Reshaping a minibinder against a cyclic nucleotide-binding protein

The starting design is a 76-residue minibinder with three helices, modelled against a cyclic nucleotide-binding domain-containing protein from Alphaproteobacteria. Its first and third helices rest on a mostly helical patch of the target.

Target sequence: MIPADLAARALALGVHPPFDRLSAAELLLVARYFRRRVHAPGEIVLPAGQVAERLMVVMDGTALVADGPASSVFDAASTLFGLPIRADYRAGPDGAEILSLARPHLFTLARECPDFIVGFLSFEAGSA

Starting binder sequence: NKKNYNLGDDEDDDLFMEFMYMIYMGQQGKSTLEQLEELYDSLQDAIDEADHPDVIATFRRLQRSVMKVYRKKAAQ

Backbone model:
Amino acid sequence: MIPADLAARALALGVHPPFDRLSAAELLLVARYFRRRVHAPGEIVLPAGQVAERLMVVMDGTALVADGPASSVFDAASTLFGLPIRADYRAGPDGAEILSLARPHLFTLARECPDFIVGFLSFEAGSA
Amino acid sequence: NKKNYNLGDDEDDDLFMEFMYMIYMGQQGKSTLEQLEELYDSLQDAIDEADHPDVIATFRRLQRSVMKVYRKKAAQ
């Protein structure tokens, strides 16, 4: 039995690479662990100098990093590899609705679906 | 129901993440052609030693990513 809001979240996540590599069943399993937050325009989402404790997925609006466009999924390198965030991530001029996933859940997903994590390599290489 | 994708034991998980990191560093332009060749060979060794088809398929996908990085760098 699947709550309707959880099913809707899973479908919405599946649009965003690399989450588009997950099956519907995988998306449903992970969707309950995402936390939703709405950020005001210009609000800091991830501060520079720290390691990202949560992977961020922009569901609506935009995000910026160092005054340029950020990927809709960020900061994968920091969250996966523990690298320091190089510049502040901020919500764009219209704000941002963000779903976030804590690092332990991301590692669990990596272990159960390696194709998903390989997608971050392709995704990160493609985003400027 | 649990996924059929798994990397085997904890050692395979650590190796997978290590390979991922080295590929990422190559994508950032921080690897030499020699380092990428060594990475390719290390992936081949892991493929040759792996028993689980899902692990083999995963490492082959990583190996293709290494070749993409290698060809891009070699063309510079």
């Amino acid at each position: 039995m699947i709550p309707a809001d959880l099913a809707a979240r899973a479908l919405a996540l599946g649009v965003h690479p690399p989450f588009d590599r997950l099956s519907a069943a995988e998306l449903l399993l992970v969707a309950r662990y995402f936390r939703r937050r709405v950020h005001a325009p210009g609000e800091i989402v991830l501060p520079a100098g720290q390691v990202a404790e949560r992977l961020m997925v922009v569901m609506d609006g935009t995000a910026l990093v160092a005054d340029g466009p950020a990927s809709s999924v960020f900061d994968a390198a920091s969250t996966l590899f523990g690298l320091p965030i190089r510049a502040d991530y901020r919500a764009g001029p219209d704000g941002a609705e963000i779903l976030s996933l804590a690092r332990p859940h991301l590692f669990t997903l990596a272990r159960e679906c390696p194709d998903f994590i390989v997608g971050f390599l392709s995704f990160e290489a493609g985003s400027a | 129901n649990k996924k059929n994708y798994n990397l085997g034991d904890d050692e395979d998980d650590d190796l997978f993440m290590e390979f991922m990191y080295m590929i990422y560093m190559g994508q950032q332009g921080k690897s030499t052609l020699e380092q990428l060749e060594e990475l390719y060979d290390s992936l081949q060794d892991a493929i040759d030693e792996a028993d689980h088809p899902d692990v083999i398929a995963t490492f082959r996908r990583l190996q293709r990513s290494v070749m993409k990085v290698y060809r891009k760098k070699a063309a510079q």

Helix 1 of the binder lays F16, M17, M20, Y21, I23 and Y24 across a hydrophobic surface formed by target A77, F81, P114, I117, V118 and L121. Helix 3 sits beside it, over target P114 and V118. Binder D13 and R61 form salt bridges with target R111 and D115, respectively.

Every structure and every effect described here comes from a computed prediction of the interface, with nothing measured. Each step makes one or more replacements in the current lead, the best binder so far, and is judged against it.

Which way does predicted affinity move with Q27E, at a helix 1 glutamine that touches target L121 and hydrogen bonds to its backbone? Downward, and the binder can no longer be placed reliably. Glutamate is similar in shape but carries a negative charge and lacks the amide's hydrogen bond donor, so it probably makes a poorer partner for that backbone.

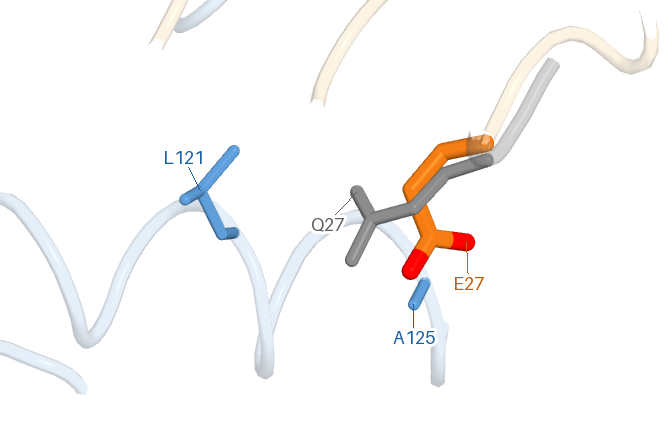
Q27E laid onto the earlier design's pose near target L121 and A125, with the old side chain gray, the new one orange and target residues blue. Each close-up shows one of several predicted models, with close polar atoms joined by dashes; the text goes by what most predictions agree on, which may be fewer bonds.

On helix 3, binder R61 pairs with target D115 and leans on V118, though it also lies near the target's positively charged R21. How would R61F change engagement? It is predicted to weaken it, leaving the binding geometry uncertain. Phenylalanine removes the possible repulsion but cannot form a salt bridge, which may be the greater loss.

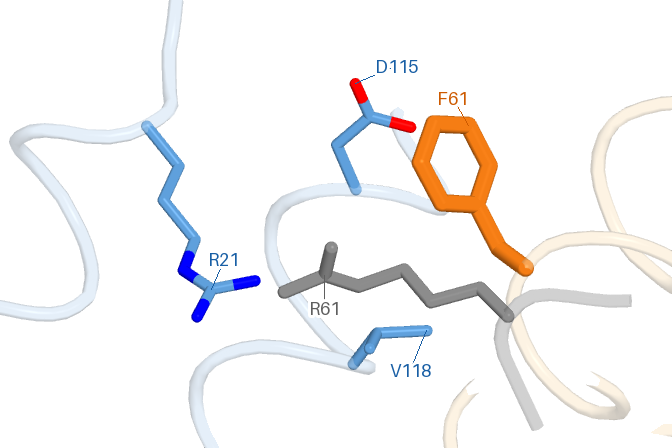
R61F with target R21, D115 and V118.

R61H puts a polar ring in place of that same salt-bridging arginine. Would skipping it mean missing a better predicted binder? No, modelled binding declines, again without a dependable pose. Histidine is shorter and mostly uncharged, so it is probably a weaker partner for target D115. The starting design remains the current lead.

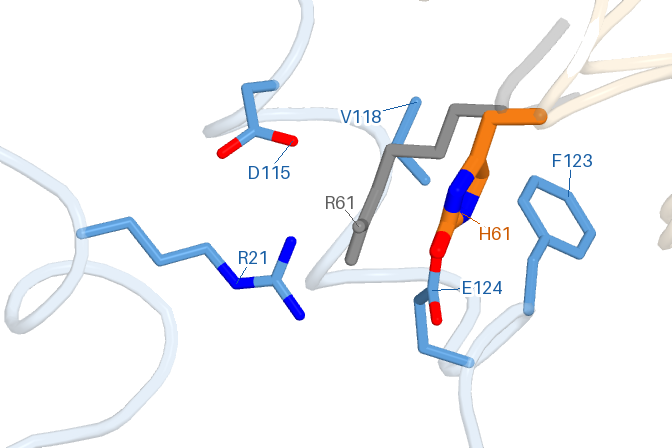
R61H with target R21, D115, V118, F123 and E124.

The next step combines Y5F, D13A, R61H and S65F. Binder Y5 rests on target P114, D13 and R61 hold their salt bridges, and S65 only grazes target V118. Does the combination reduce binding? No, predicted binding increases, and this variant becomes the current lead.

The binder shifts its pose, and F65 spreads across target V118, L121 and S122. F5 still meets target P114. A13 and H61 stay in contact without their salt bridges, while binder D10 takes over the pairing with target R111. Extra hydrophobic coverage at position 65 is a plausible contributor, but no single replacement can be credited.

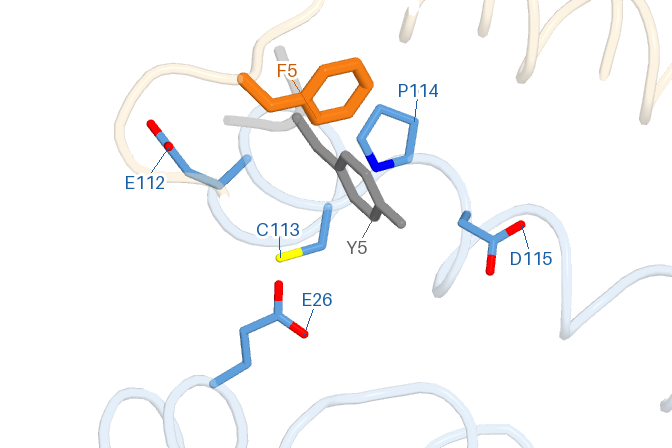
Y5F with target E26, E112, C113, P114 and D115.

Binder Y21, on helix 1, lies against target F81. Where does affinity go with Y21I? Sharply downward in the prediction, with no trustworthy placement of the binder. Isoleucine is hydrophobic, so that property alone seems insufficient here. Its short, branched side chain probably cannot match the reach and flat face of the tyrosine ring.

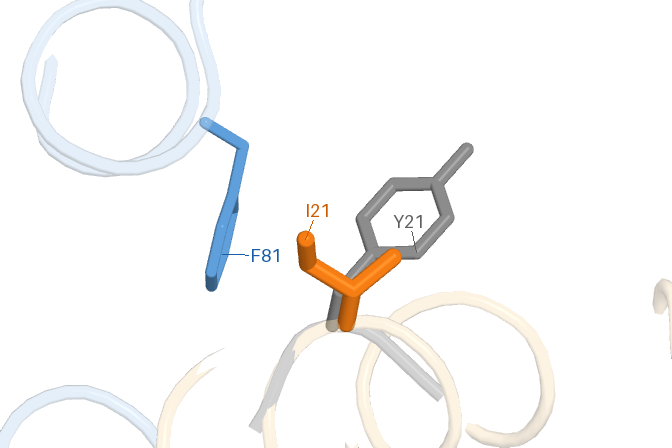
Y21I laid onto the earlier design's pose, beside target F81.

In the current lead, H61 touches only target V118. What would H61R do to engagement? It strengthens modelled engagement and is carried forward. Arginine restores the salt bridge to target D115 and keeps the V118 contact, apparently outweighing the nearby charge of target R21. This suggests that the earlier combination gained in spite of its histidine.

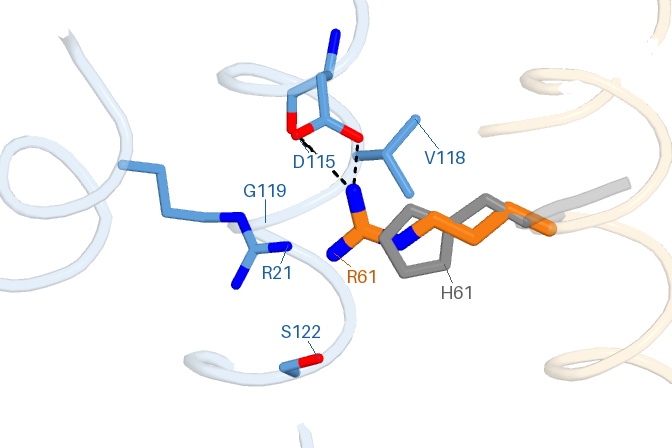
H61R with target R21, D115, V118, G119 and S122.

Now take F5D, G8S, M20L and L62F together. Binder F5 brushes target E112, the G8 backbone hydrogen bonds to target R111, M20 nestles among target F81, I117, V118 and L121, and L62 meets target V118. Would dropping this variant cost us a better binder? No, predicted binding falls steeply and the pose becomes unreliable. A poorer fit in the hydrophobic center could be responsible, as could a disturbed loop, and this step cannot separate them.

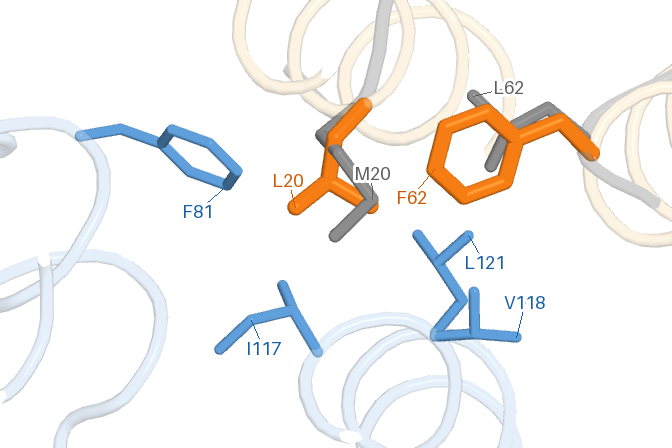
M20L and L62F with target F81, I117, V118 and L121.

Does F65L, which replaces the ring covering target V118, L121 and S122, reduce binding? No, predicted binding holds about level, and the current lead keeps F65. Leucine reaches only target L121, and a backbone-to-backbone hydrogen bond between binder L7 and target R111 disappears. The ring's wider coverage seems dispensable when a smaller hydrophobic side chain still meets L121.

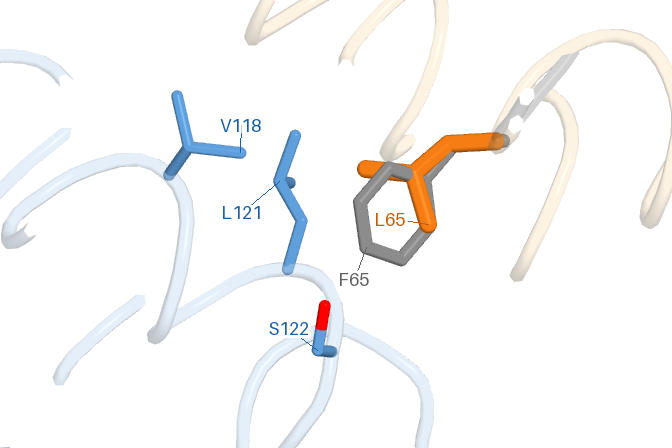
F65L with target V118, L121 and S122.

Binder A13 offers just a methyl group to target R111. In which direction does A13F move affinity? Strongly upward, by the prediction, and it joins the current lead. The ring touches target F107 and A110 as well as R111. It probably covers a nonpolar patch that alanine leaves exposed, while binder D10 is available to pair with the arginine's charge. The gain comes even though binder L7 loses its bond to the backbone of target R111.

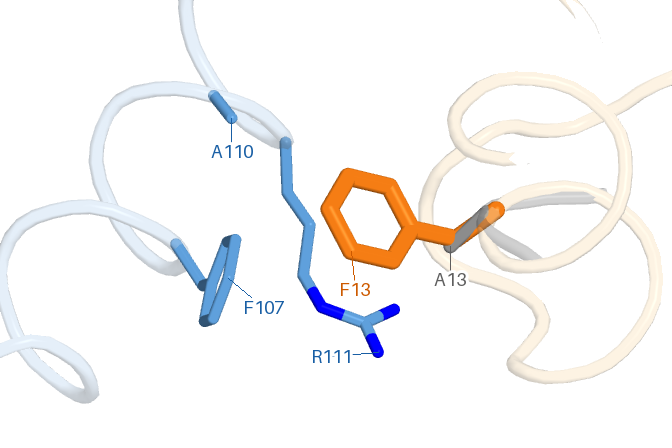
A13F with target F107, A110 and R111.

D54V, R61H, L62M and F65L all fall on helix 3. Binder D54 has no consistent target contact, R61 bonds to both the side chain and backbone of target D115, and R61, L62 and F65 all touch target V118. How would the set change engagement? Computed engagement is about the same, so the current lead stays.

H61 hydrogen bonds to target D115 and S122, M62 keeps target V118, and L65 meets target L121. Binder T58 settles against target P114, which V54 also skims. These contacts may offset the lost salt bridge, suggesting that the cost of histidine depends on its neighbors.

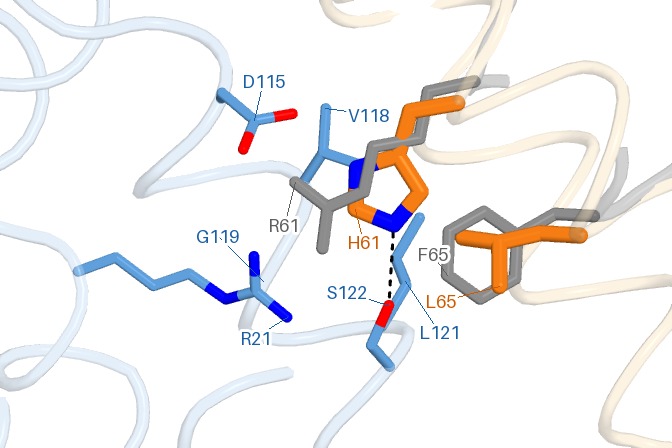
R61H and F65L with target R21, D115, V118, L121 and S122.

L62M alone replaces the leucine resting on target V118. Would leaving it out mean missing a better binder? No, it is expected to bind about as well, and the current lead keeps L62. Methionine touches the same valine, so either side chain seems adequate. New contacts from binder T58 to target P114 and from binder R61 to target R21 bring no clear benefit.

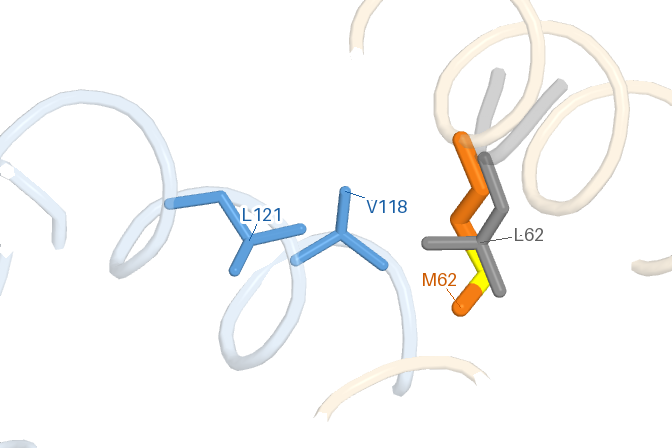
L62M with target V118 and L121.

Binder M20 sits in the middle of the interface, among target F81, I117, V118 and L121. Does M20F reduce binding? Yes, the predicted loss is large. The ring reaches target L80 and F120 but leaves V118. Elsewhere, binder F13 loses target F107, Y21 loses target L83, and R61 loses its bond to the backbone of target D115. A rigid ring may wedge into space that flexible methionine fits comfortably, unsettling the contacts around it.

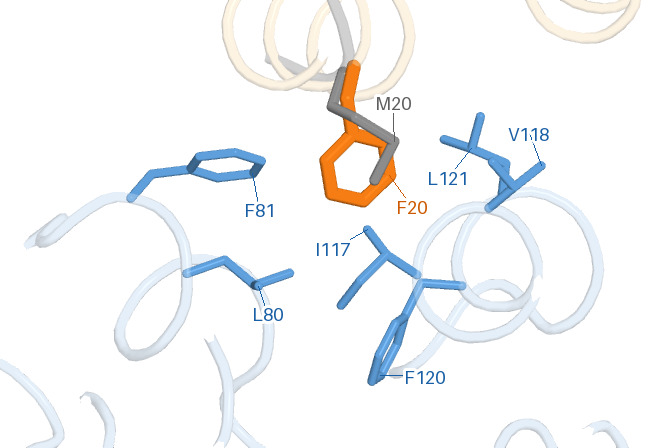
M20F with target L80, F81, I117, V118, F120 and L121.

Binder L7 touches target P114 and hydrogen bonds through its backbone to target R111, while S42 on helix 2 has no lasting contact. L62 and F65 share target V118. Which way does affinity move with L7F, S42G, L62M and F65L? It stays roughly put in the prediction, and the set is not kept. F7 adds contact with target R111, G42 remains uninvolved, and M62 and L65 meet target V118 and L121, respectively. The replacements may each matter little, or their effects may cancel.

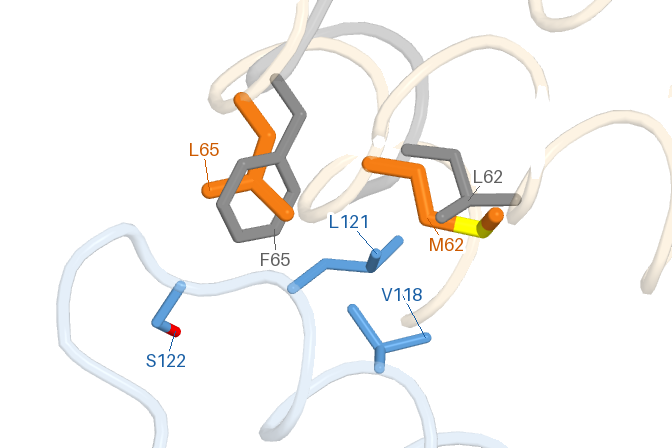
F65L and L62M with target V118, L121 and S122.

How would F13E, replacing the ring that lies against target F107, A110 and R111, change engagement? It greatly weakens predicted engagement. Glutamate forms a salt bridge with R111 but gives up F107 and A110, and binder G8 loses its hydrogen bond to that arginine. Position 13 appears to need nonpolar coverage much more than a complementary charge.

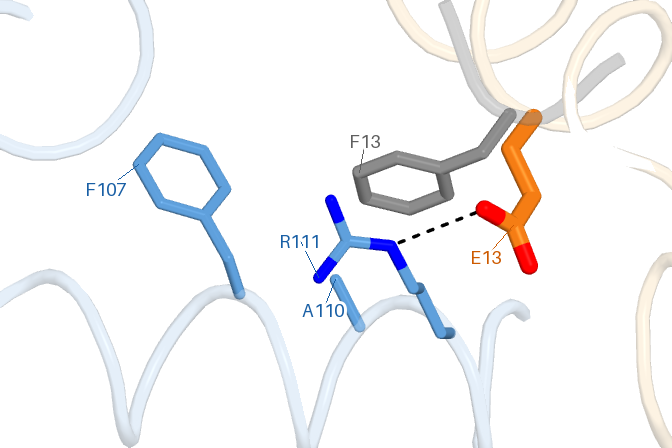
F13E with target F107, A110 and R111.

Consider F5I, N6P, L62M and F65L. In the current lead, loop residues F5 and N6 make no sustained target contact, L62 touches target V118, and F65 spans target V118, L121 and S122. Would passing over this set mean missing a better binder? Yes, it is predicted to bind better, and it becomes the current lead.

I5 now lies against target R111 and E112, and P6 against target E112 and P114. Binder L7 regains its backbone-to-backbone bond with target R111, while M62 and L65 meet target V118 and L121. Since L62M and F65L each change little alone, the loop pair is the likelier source of the gain. Proline restricts the backbone and may hold the loop in a shape that suits the target.

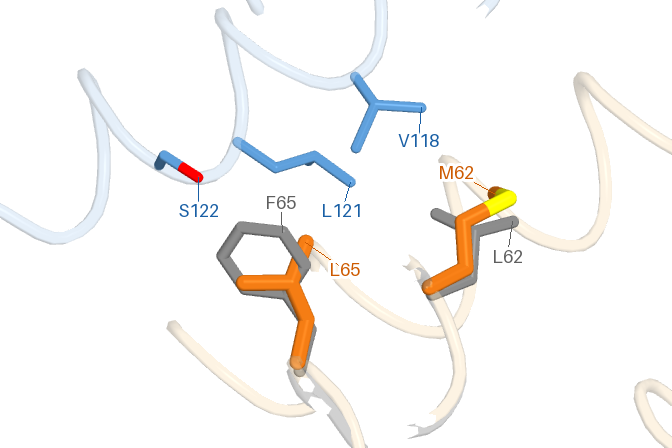
F65L and L62M beside target V118, L121 and S122.

Does P6F, at the proline touching target E112 and P114, reduce binding? Yes, modelled binding drops. Despite its size, phenylalanine finds no stable contact. Binder I5 also lets go of target R111 and E112, and L7 loses its backbone pairing with target R111. This fits the idea that proline positions its neighbors.

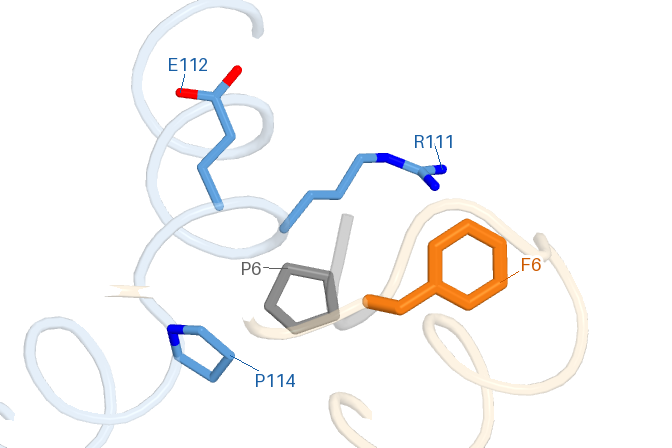
P6F with target R111, E112 and P114.

Binder L7 now touches target R111 and P114, with its backbone hydrogen bonded to that arginine. Where does L7W take affinity? Downward, according to the prediction. Tryptophan still meets both residues and bonds to the R111 backbone. However, binder G8 loses its hydrogen bond to target R111, F13 trades target F107 for A110, and M17 loses target L80. The bulky ring may be nudging the loop and helix 1 out of place.

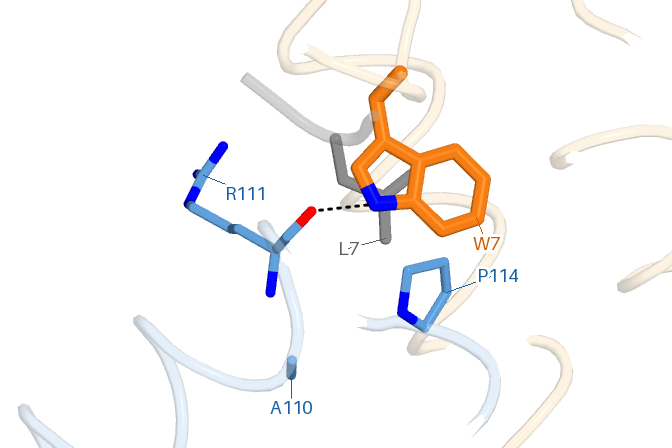
L7W with target A110, R111 and P114.

Binder F13 covers target F107 and R111, I23 and L65 both touch target L121, and R61 engages target D115, V118 and S122. Would discarding a variant with F13D, I23F, R61Q and L65T forfeit a better binder? No, its predicted binding is far weaker, and its pose is too uncertain to read. Losing the ring at 13 and the charge at 61 echoes earlier declines, although the share of each replacement is unknown.

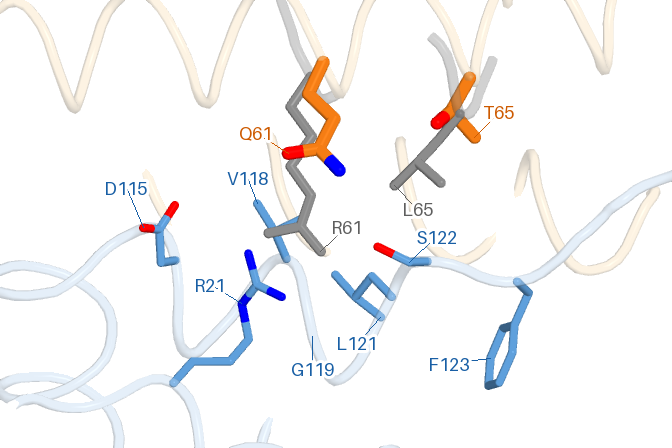
R61Q and L65T with target R21, D115, V118, L121 and S122.

The best design overall comes from the step combining F5I, N6P, L62M and F65L. It differs from the start by Y5I, N6P, D13F, L62M and S65L. Its interface is modelled with confidence, and its predicted binding is far better than that of the starting design.

Final binder sequence: NKKNIPLGDDEDFDLFMEFMYMIYMGQQGKSTLEQLEELYDSLQDAIDEADHPDVIATFRRMQRLVMKVYRKKAAQ

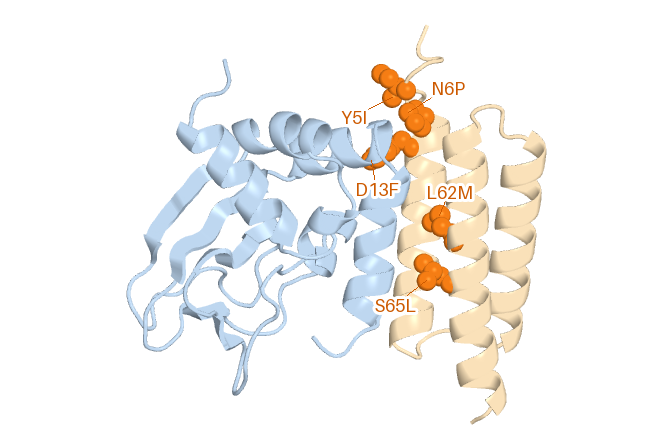
The whole final complex, with the target pale blue, the binder pale orange and the side chains that differ from the start shown as orange spheres.

The predictions favor a binder that covers this target's hydrophobic surface with closely fitted side chains. On helix 1, F16, M17, M20, Y21, I23 and Y24 cover the region around target F81, I117, V118 and L121. Shape matters here, with flexible methionine strongly favored over phenylalanine at 20, and tyrosine over isoleucine at 21. Position 13 does best with phenylalanine reaching target F107, leaving binder D10 to pair with target R111.

Around that center, the predictions favor glutamine at 27 for the backbone of target L121, and arginine at 61 for target D115. Other helix 3 positions are more forgiving, accepting leucine or methionine at 62 and leucine or phenylalanine at 65. The preferred loop has I5, P6, L7 and G8 lying along target R111, E112 and P114, with its backbone hydrogen bonded to the arginine.

The choices to avoid, on these predictions, are acidic side chains at binder positions 13 and 27, giving up the positive charge at 61, and extra bulk in the form of phenylalanine at 6 or 20 or tryptophan at 7.